Client: The target is a YolD-like family protein from Paenibacillus: MYAVPKPGKKTKSSRPSRDDFELQELAEKLEEAKESNARLNLTVWRMPEQVQGTIDKLDPGTQRVHIQTRFDGMLKVPFIDILSAERVE

The starting binder is a nanobody: QVQLVESGGGLVQPRGSLRLSCAASGFTLSDFFVSWYRQAPGKEREMVSTILLLFGVTNYSDSVKGRFTISRDNAKNTVYLHMNSLKPEDTAVYYCNARKRNVNPWGQGTQVTVSS

Modelled complex:
């Protein structure tokens, strides 16, 4: 029988699910931002704060996105862990 | 002119295997969202398997999970559907679709018939 977590109890988090269309839209946003060198605010699963930066590389071999940040260097983040991306300004 | 062409369908015995191909011409598939659908007579079209080609993210319907595998060959600009352990209920016309932004071609379909 499938159990539902009770209110007020902290449970193990899981990555929010996205359907294939949502994932393709995210991929297109990242590709467009890389082409235009746009700065993005990215929400990344299990990171407490948003990541702000530009896209340096979309790496299909490792399935990671390379994000150049202003102050924290290059971050290499699994594509599937990126929950949202919005342009700055 | 953008075009998708399916091939590889045919008549096969139960528990047999087939490989379908979806070849693109007039554009490069490598960052498209590619889907295989199927439609049996008198039924609605249903999703079978998908691949987000930019990062290789795949998905399968419950009815085919574990039996079918989607893959790609970028050098041939082609996506494949490897179908194993085929059943009579897999009999349908199989279509591929590729989608990126407002580019959304469909193939003409290829018939798969699994004899009972």
């Amino acid at each position: 029988m499938y159990a539902v977590p009770k209110p007020g109890k902290k449970t193990k988090s899981s990555r929010p699910s996205r359907d294939d269309f949502e994932l393709q839209e995210l991929a297109e946003k990242l590709e467009e931002a890389k082409e235009s060198n746009a700065r993005l605010n990215l929400t990344v699963w299990r990171m407490p704060e948003q990541v702000q930066g530009t896209i340096d590389k979309l790496d299909p071999g490792t399935q990671r996105v390379h994000i150049q940040t202003r102050f924290d260097g290059m971050l290499k983040v699994p594509f599937i862990d990126i929950l949202s991306a919005e342009r700055v300004e | 002119q953008v075009q998708l062409v399916e091939s590889g369908g045919g008549l096969v015995q139960p528990r047999g295997s087939l490989r379908l191909s979806c070849a693109a011409s007039g554009f490069t598939l490598s960052d498209f969202f590619v889907s295989w659908y199927r439609q049996a007579p008198g039924k609605e079209r249903e999703m079978v398997s998908t691949i987000l080609l930019l990062f290789g993210v795949t998905n399968y319907s419950d009815s085919v999970k574990g039996r079918f595998t989607i893959s790609r060959d970028n050098a041939k600009n082609t996506v494949y559907l490897h179908m194993n352990s085929l059943k009579p209920e897999d009999t349908a016309v199989y279509y591929c679709n590729a989608r990126k932004r407002n580019v959304n071609p469909w193939g003409q379909g290829t018939q798969v018939t699994v004899s009972s």

How does it sit?

Consultant: The structures and every shift in binding here are computed predictions, not measurements. Numbering is sequential along each chain, not an antibody scheme. In the binder's CDR2, L52, F55 and V57 cover a largely hydrophobic patch including target L23, L58, V65 and F79, while T50 hydrogen-bonds to target D20. In CDR1, F33 rests on target D20 and Q24. In CDR3, K100 and R101 form salt bridges with E31 and E32 on an acidic target helix.

Client: What happens with F33L, L52Y and F55Y together in the binder?

Consultant: F33 touches target D20 and Q24, and L52 meets target L23, Q24 and F79. F55 lies against target L58, Q63, V65 and F79, with a backbone hydrogen bond to Q63. This candidate greatly underperforms in silico and has no reliable pose. Added hydroxyls may suit the hydrophobic patch poorly, but no change is isolated. The parent sequence, meaning the best so far, remains the start.

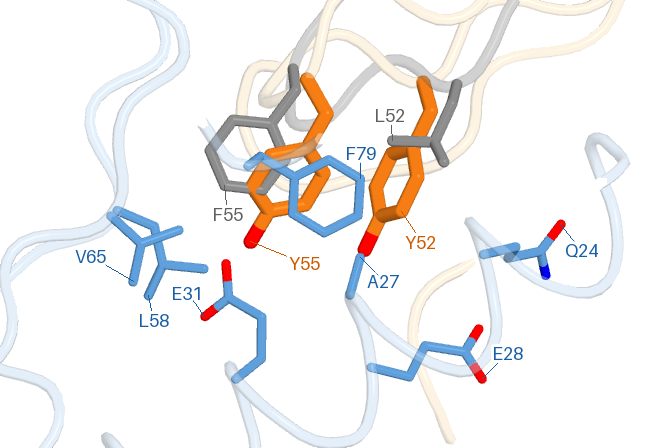
F55Y and L52Y near target Q24, A27, L58, V65 and F79, with old side chains gray, new ones orange and target residues blue. Only one of the repeated predictions is pictured each time, with dashes for its possible hydrogen bonds; the text follows the consensus of the predictions, so the two can differ.

Client: What about T50S, V57T and N59K?

Consultant: In CDR2, T50 hydrogen-bonds to target D20, N59 grazes it, and V57 leans on target F79. In silico, the trio underperforms by a wide margin and is dropped. Its placement is uncertain. Disturbing the D20 bond or putting a polar group beside F79 could each contribute.

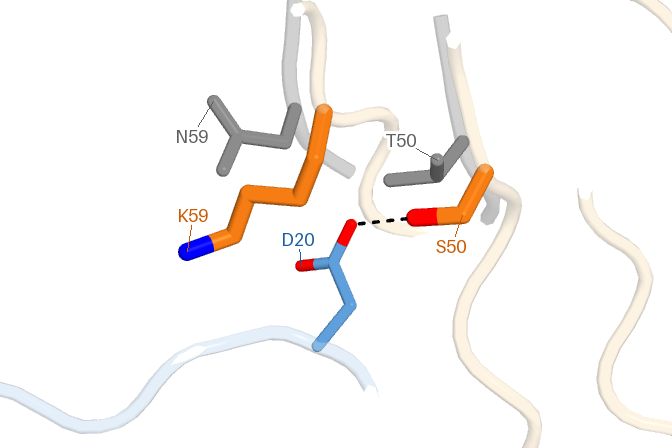
T50S and N59K beside target D20.

Client: And D31T, in CDR1?

Consultant: Binder D31 makes a backbone hydrogen bond to target Q24 and sits against the like-charged target E31. The candidate ties with the parent sequence in silico and is not kept. Threonine retains the backbone bond and loses the E31 contact, suggesting that the repulsion costs little.

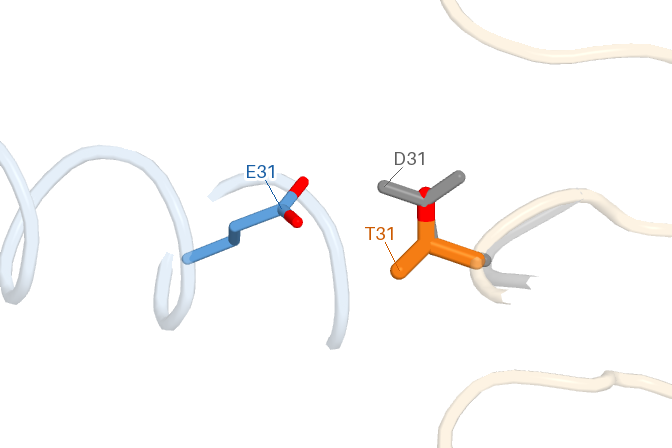
D31T beside target E31.

Client: How do F32T, T50R and R101K fare?

Consultant: F32 skims target Q24, and T50 bonds to target D20. R101 has a backbone hydrogen bond to target E28 and a salt bridge with target E32. Together the changes heavily underperform in silico and are discarded. No dependable pose emerges. Arginine may be too long for position 50, though either other change could be responsible.

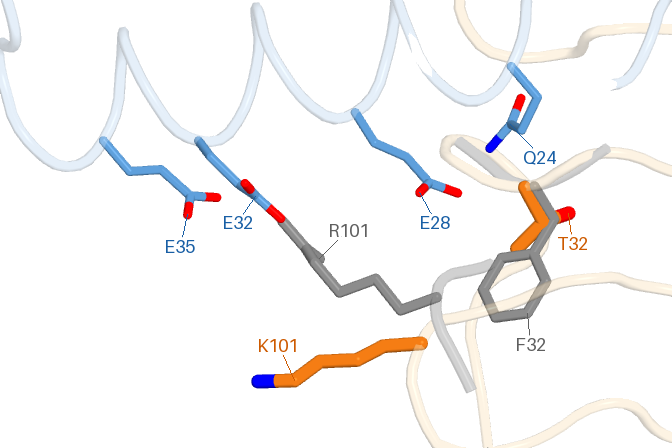
R101K and F32T, overlaid on the parent sequence's pose, with target Q24, E28, E32 and E35.

Client: What does V57L do?

Consultant: V57 rests against target F79. Leucine outperforms it in silico, so V57L enters the parent sequence. L57 touches the same residue, and its longer hydrophobic side chain probably fits the aromatic ring more snugly.

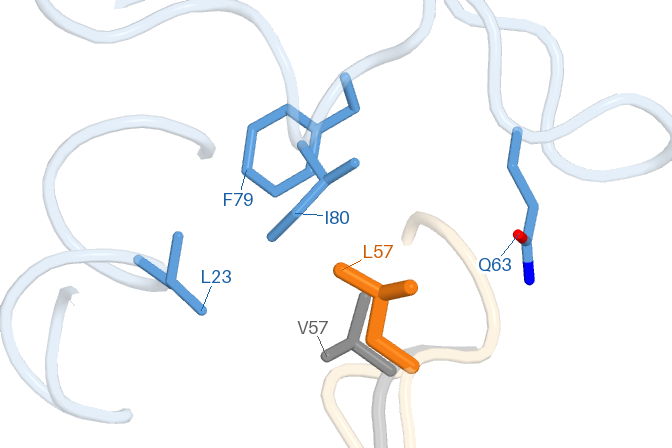
V57L among target L23, Q63, F79 and I80.

Client: And G56L, next door?

Consultant: G56 only brushes target Q63. The candidate underperforms sharply in silico, and glycine stays. L56 reaches target P60 and makes a backbone hydrogen bond to Q63, but binder L52 loses target L23 and binder K100 loses target E28. In this background, the local gain seems to shift the rest of the interface.

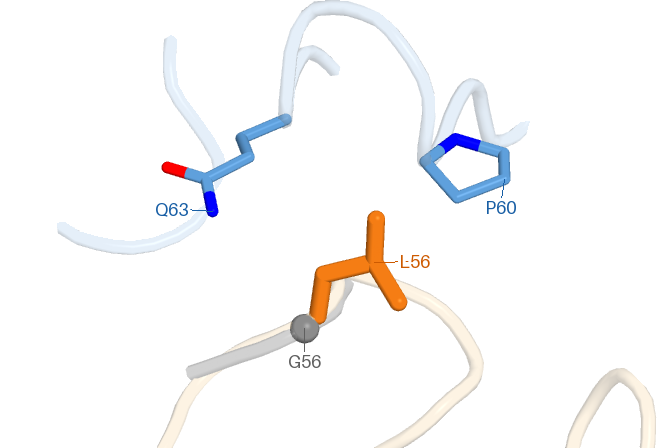
G56L with target P60 and Q63.

Client: What about D31N?

Consultant: D31 still has its backbone bond to target Q24 and its charge near target E31. The result is level in silico, leaving the parent sequence unchanged. Asparagine keeps that bond and adds a hydrogen bond to E31, a more compatible pairing that apparently matters little alone.

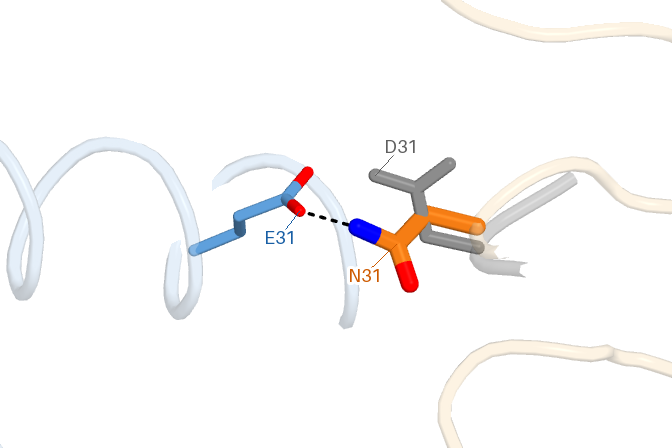
D31N beside target E31.

Client: How does L57P do?

Consultant: L57 lies on target F79. Proline underperforms drastically in silico and is set aside. The binder cannot be placed reliably, perhaps because proline constrains the CDR2 backbone while removing leucine's reach.

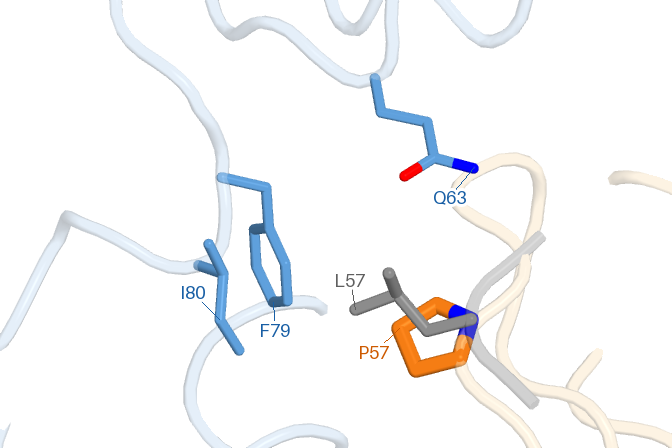
L57P near target Q63, F79 and I80.

Client: And L57R?

Consultant: This replaces the same leucine against target F79. In silico it greatly underperforms, so L57 remains. There is no trustworthy pose, but a charged tip is plausibly a poor match for this hydrophobic spot.

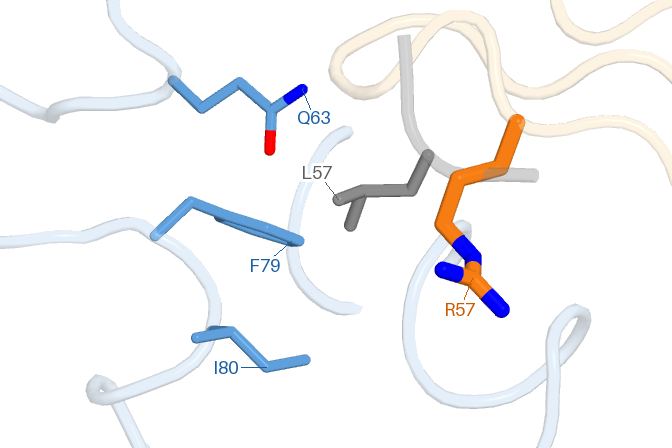
L57R near target Q63, F79 and I80.

Client: What comes of L52F?

Consultant: In the parent sequence, L52 contacts target L23 and Q24. The candidate underperforms by a large margin in silico and is dropped. F52 meets target A27 and F79 instead, and binder F33 gains target L23. However, binder D31 loses its Q24 bond and E31 packing on the target, and binder L54 leaves target A27. The ring probably pushes its neighbors off the helix.

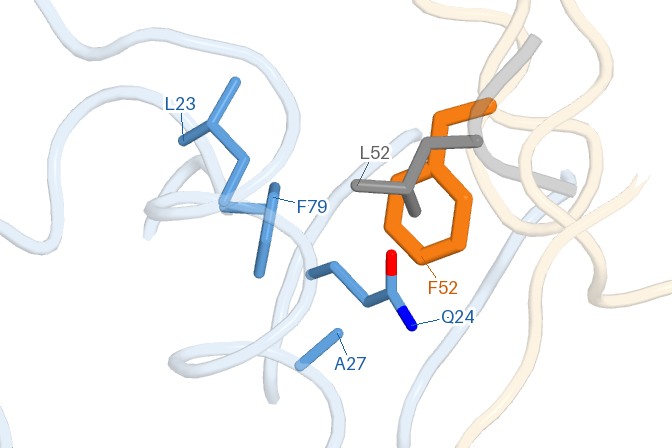
L52F among target L23, Q24, A27 and F79.

Client: What about F32D?

Consultant: F32, in CDR1, hardly reaches target Q24. Aspartate severely underperforms in silico and is not kept. No convincing pose results, and the sparse original contact doesn't explain that. The ring may support the loop's shape, or the acidic target may repel another negative charge.

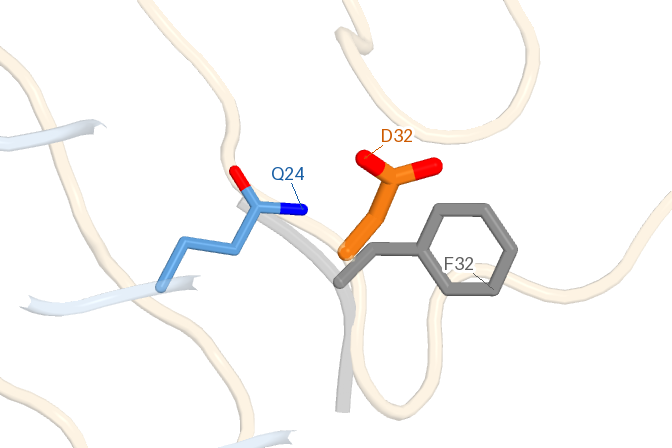
F32D near target Q24.

Client: And F55S?

Consultant: F55 nestles among target L58, D59, Q63, V65 and F79, with its backbone bonded to Q63. With serine, the binder greatly underperforms in silico, so phenylalanine stays. The pose becomes uncertain, probably because a small polar side chain leaves that broad patch uncovered.

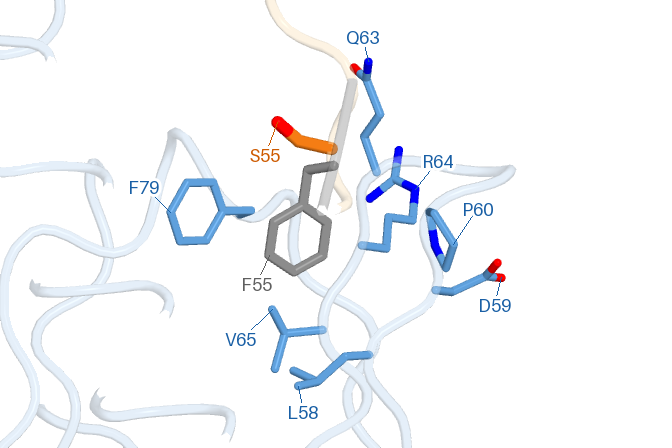
F55S, overlaid on the parent sequence's pose, with target L58, D59, Q63, V65 and F79.

Client: What happens when D31N, G56L and K100H come together?

Consultant: D31 bonds to target Q24 and faces target E31, G56 grazes target Q63, and K100 touches target E28 while forming a salt bridge with E31. This candidate outperforms in silico, and all three changes join the parent sequence. N31 and H100 both hydrogen-bond to target E31, with H100 still against E28. L56 adds its contact with target P60 and backbone bond to Q63. Elsewhere, binder T50 settles against target D20, and binder R101 gains salt bridges with target E31 and E35.

Alone, D31N is neutral and G56L costly, so the changes may cooperate. K100H never appears by itself, so its share is unknown.

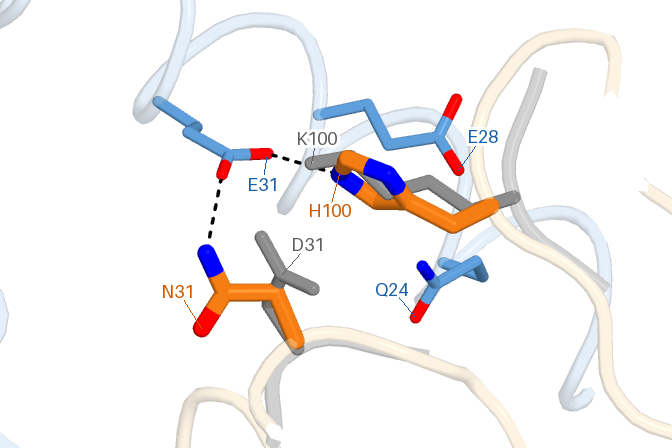
D31N and K100H with target Q24, E28 and E31.

Client: How about R99L, in CDR3?

Consultant: R99 now makes only glancing contact with target Q24 and E28. In silico, leucine strongly underperforms, and arginine is retained. L99 reaches target F21, but binder H100 and R101 lose their bonds to target E31, and binder L52 loses target L23. Arginine may help position the loop, and its charge likely suits the acidic helix.

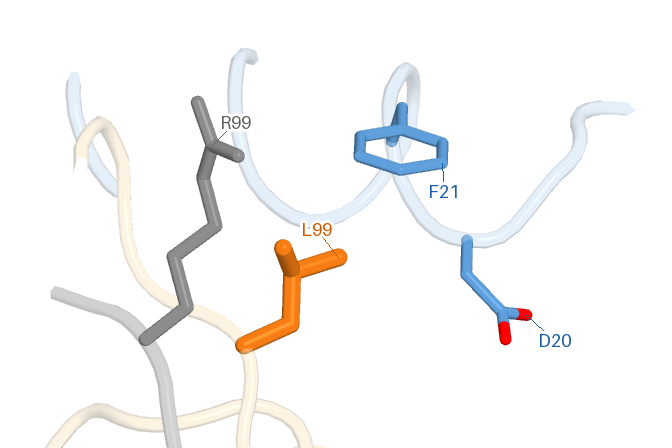
R99L near target D20 and F21.

Client: And L52I?

Consultant: L52 currently touches target L23, A27 and F79. Isoleucine outperforms it in silico and is carried forward. I52 sits on target L23 and Q24, while binder T50 loses its packing against target D20. The contacts alone don't explain the gain, though branching nearer the backbone may fit the helix better without adding bulk.

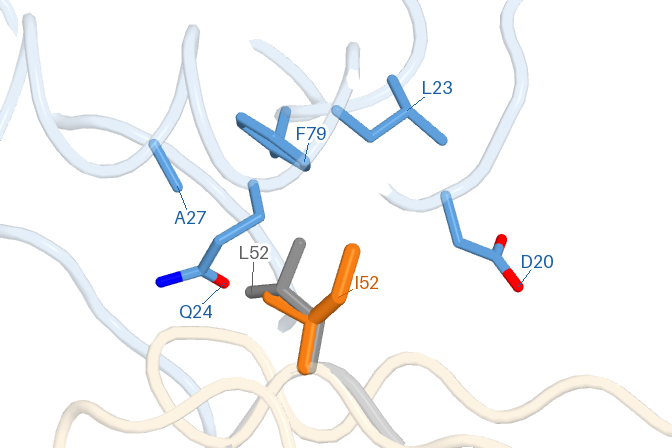
L52I among target D20, L23, Q24, A27 and F79.

Client: What does F33Y do?

Consultant: F33 covers target D20, F21 and Q24. The candidate performs about the same in silico, so F33 stays. Tyrosine preserves those contacts and adds a hydrogen bond to D20, which may only repay the cost of taking its hydroxyl out of water.

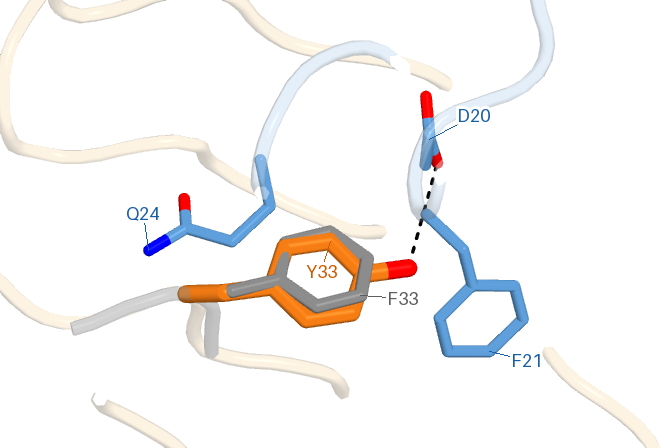
F33Y against target D20, F21 and Q24.

Client: What about F33P, F55M and L57Y?

Consultant: F33 lies on target D20, F21 and Q24; F55 on target A27, L58, Q63, V65 and F79; and L57 on that same F79. The combination underperforms heavily in silico and is discarded. It has no well-defined pose. Reshaping several packing residues probably spoils the fit, but their effects can't be separated.

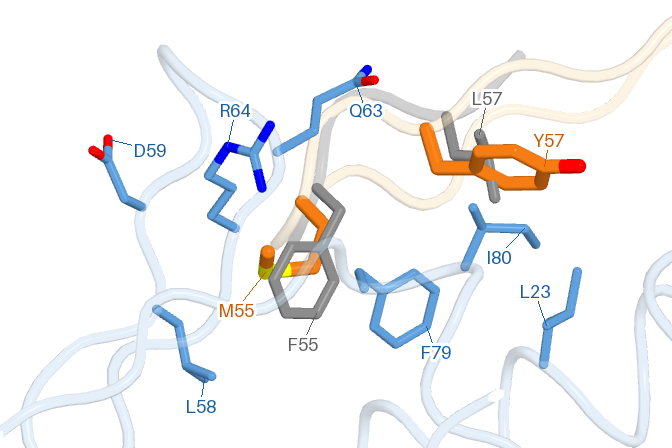
F55M and L57Y near target L23, L58, Q63, F79 and I80.

Client: And F32Y?

Consultant: F32 just skims target Q24. Tyrosine roughly matches it in silico and is not adopted. Y32 is equally peripheral. Given the result with aspartate, this suggests that an aromatic ring here serves the binder's own loop.

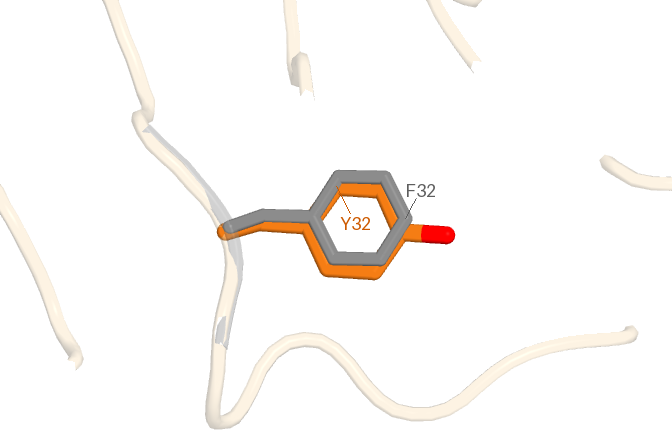
F32Y, with no target residue close enough to be drawn.

Client: Which design is best overall?

Consultant: It carries D31N, L52I, G56L, V57L and K100H: QVQLVESGGGLVQPRGSLRLSCAASGFTLSNFFVSWYRQAPGKEREMVSTIILLFLLTNYSDSVKGRFTISRDNAKNTVYLHMNSLKPEDTAVYYCNARHRNVNPWGQGTQVTVSS

It far outperforms the start in silico, with a confidently predicted interface.

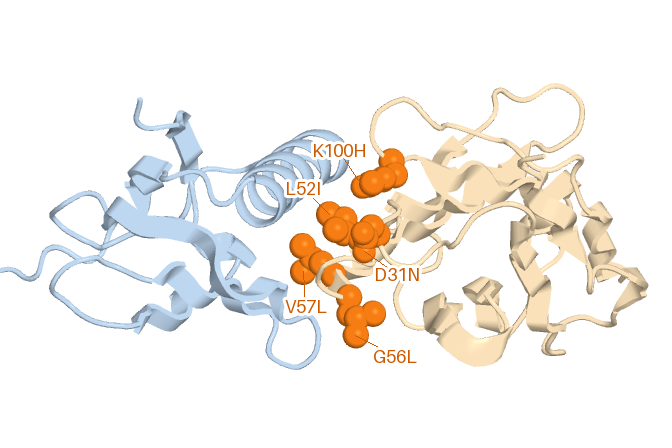
The whole final complex, with the target pale blue, the binder pale orange and side chains that differ from the start as orange spheres.

Client: So what does this target want from a binder?

Consultant: The predictions favor a hydrophobic, closely fitted CDR2. Binder F55 spreads its ring over target A27, L58, V65 and F79, leucine at 57 meets F79, and isoleucine at 52 fits against target L23 and Q24. Around target D20, they favor an aromatic ring at binder position 33, with T50 and N59 supplying hydrogen bonds.

Along the acidic stretch of target E28, E31 and E35, they favor hydrogen-bonding and positive side chains: binder N31, H100 and R101, with R99 nearby. Binder L56, against target P60, is favored only in the company of N31 and H100.

For predicted binding, avoid a small polar residue at binder position 55, proline or arginine at 57, a bulky ring at 52, aspartate in place of the ring at 32, and leucine at 99. Light contact doesn't make a residue safe to replace, and an added contact is best judged by what happens across the whole interface.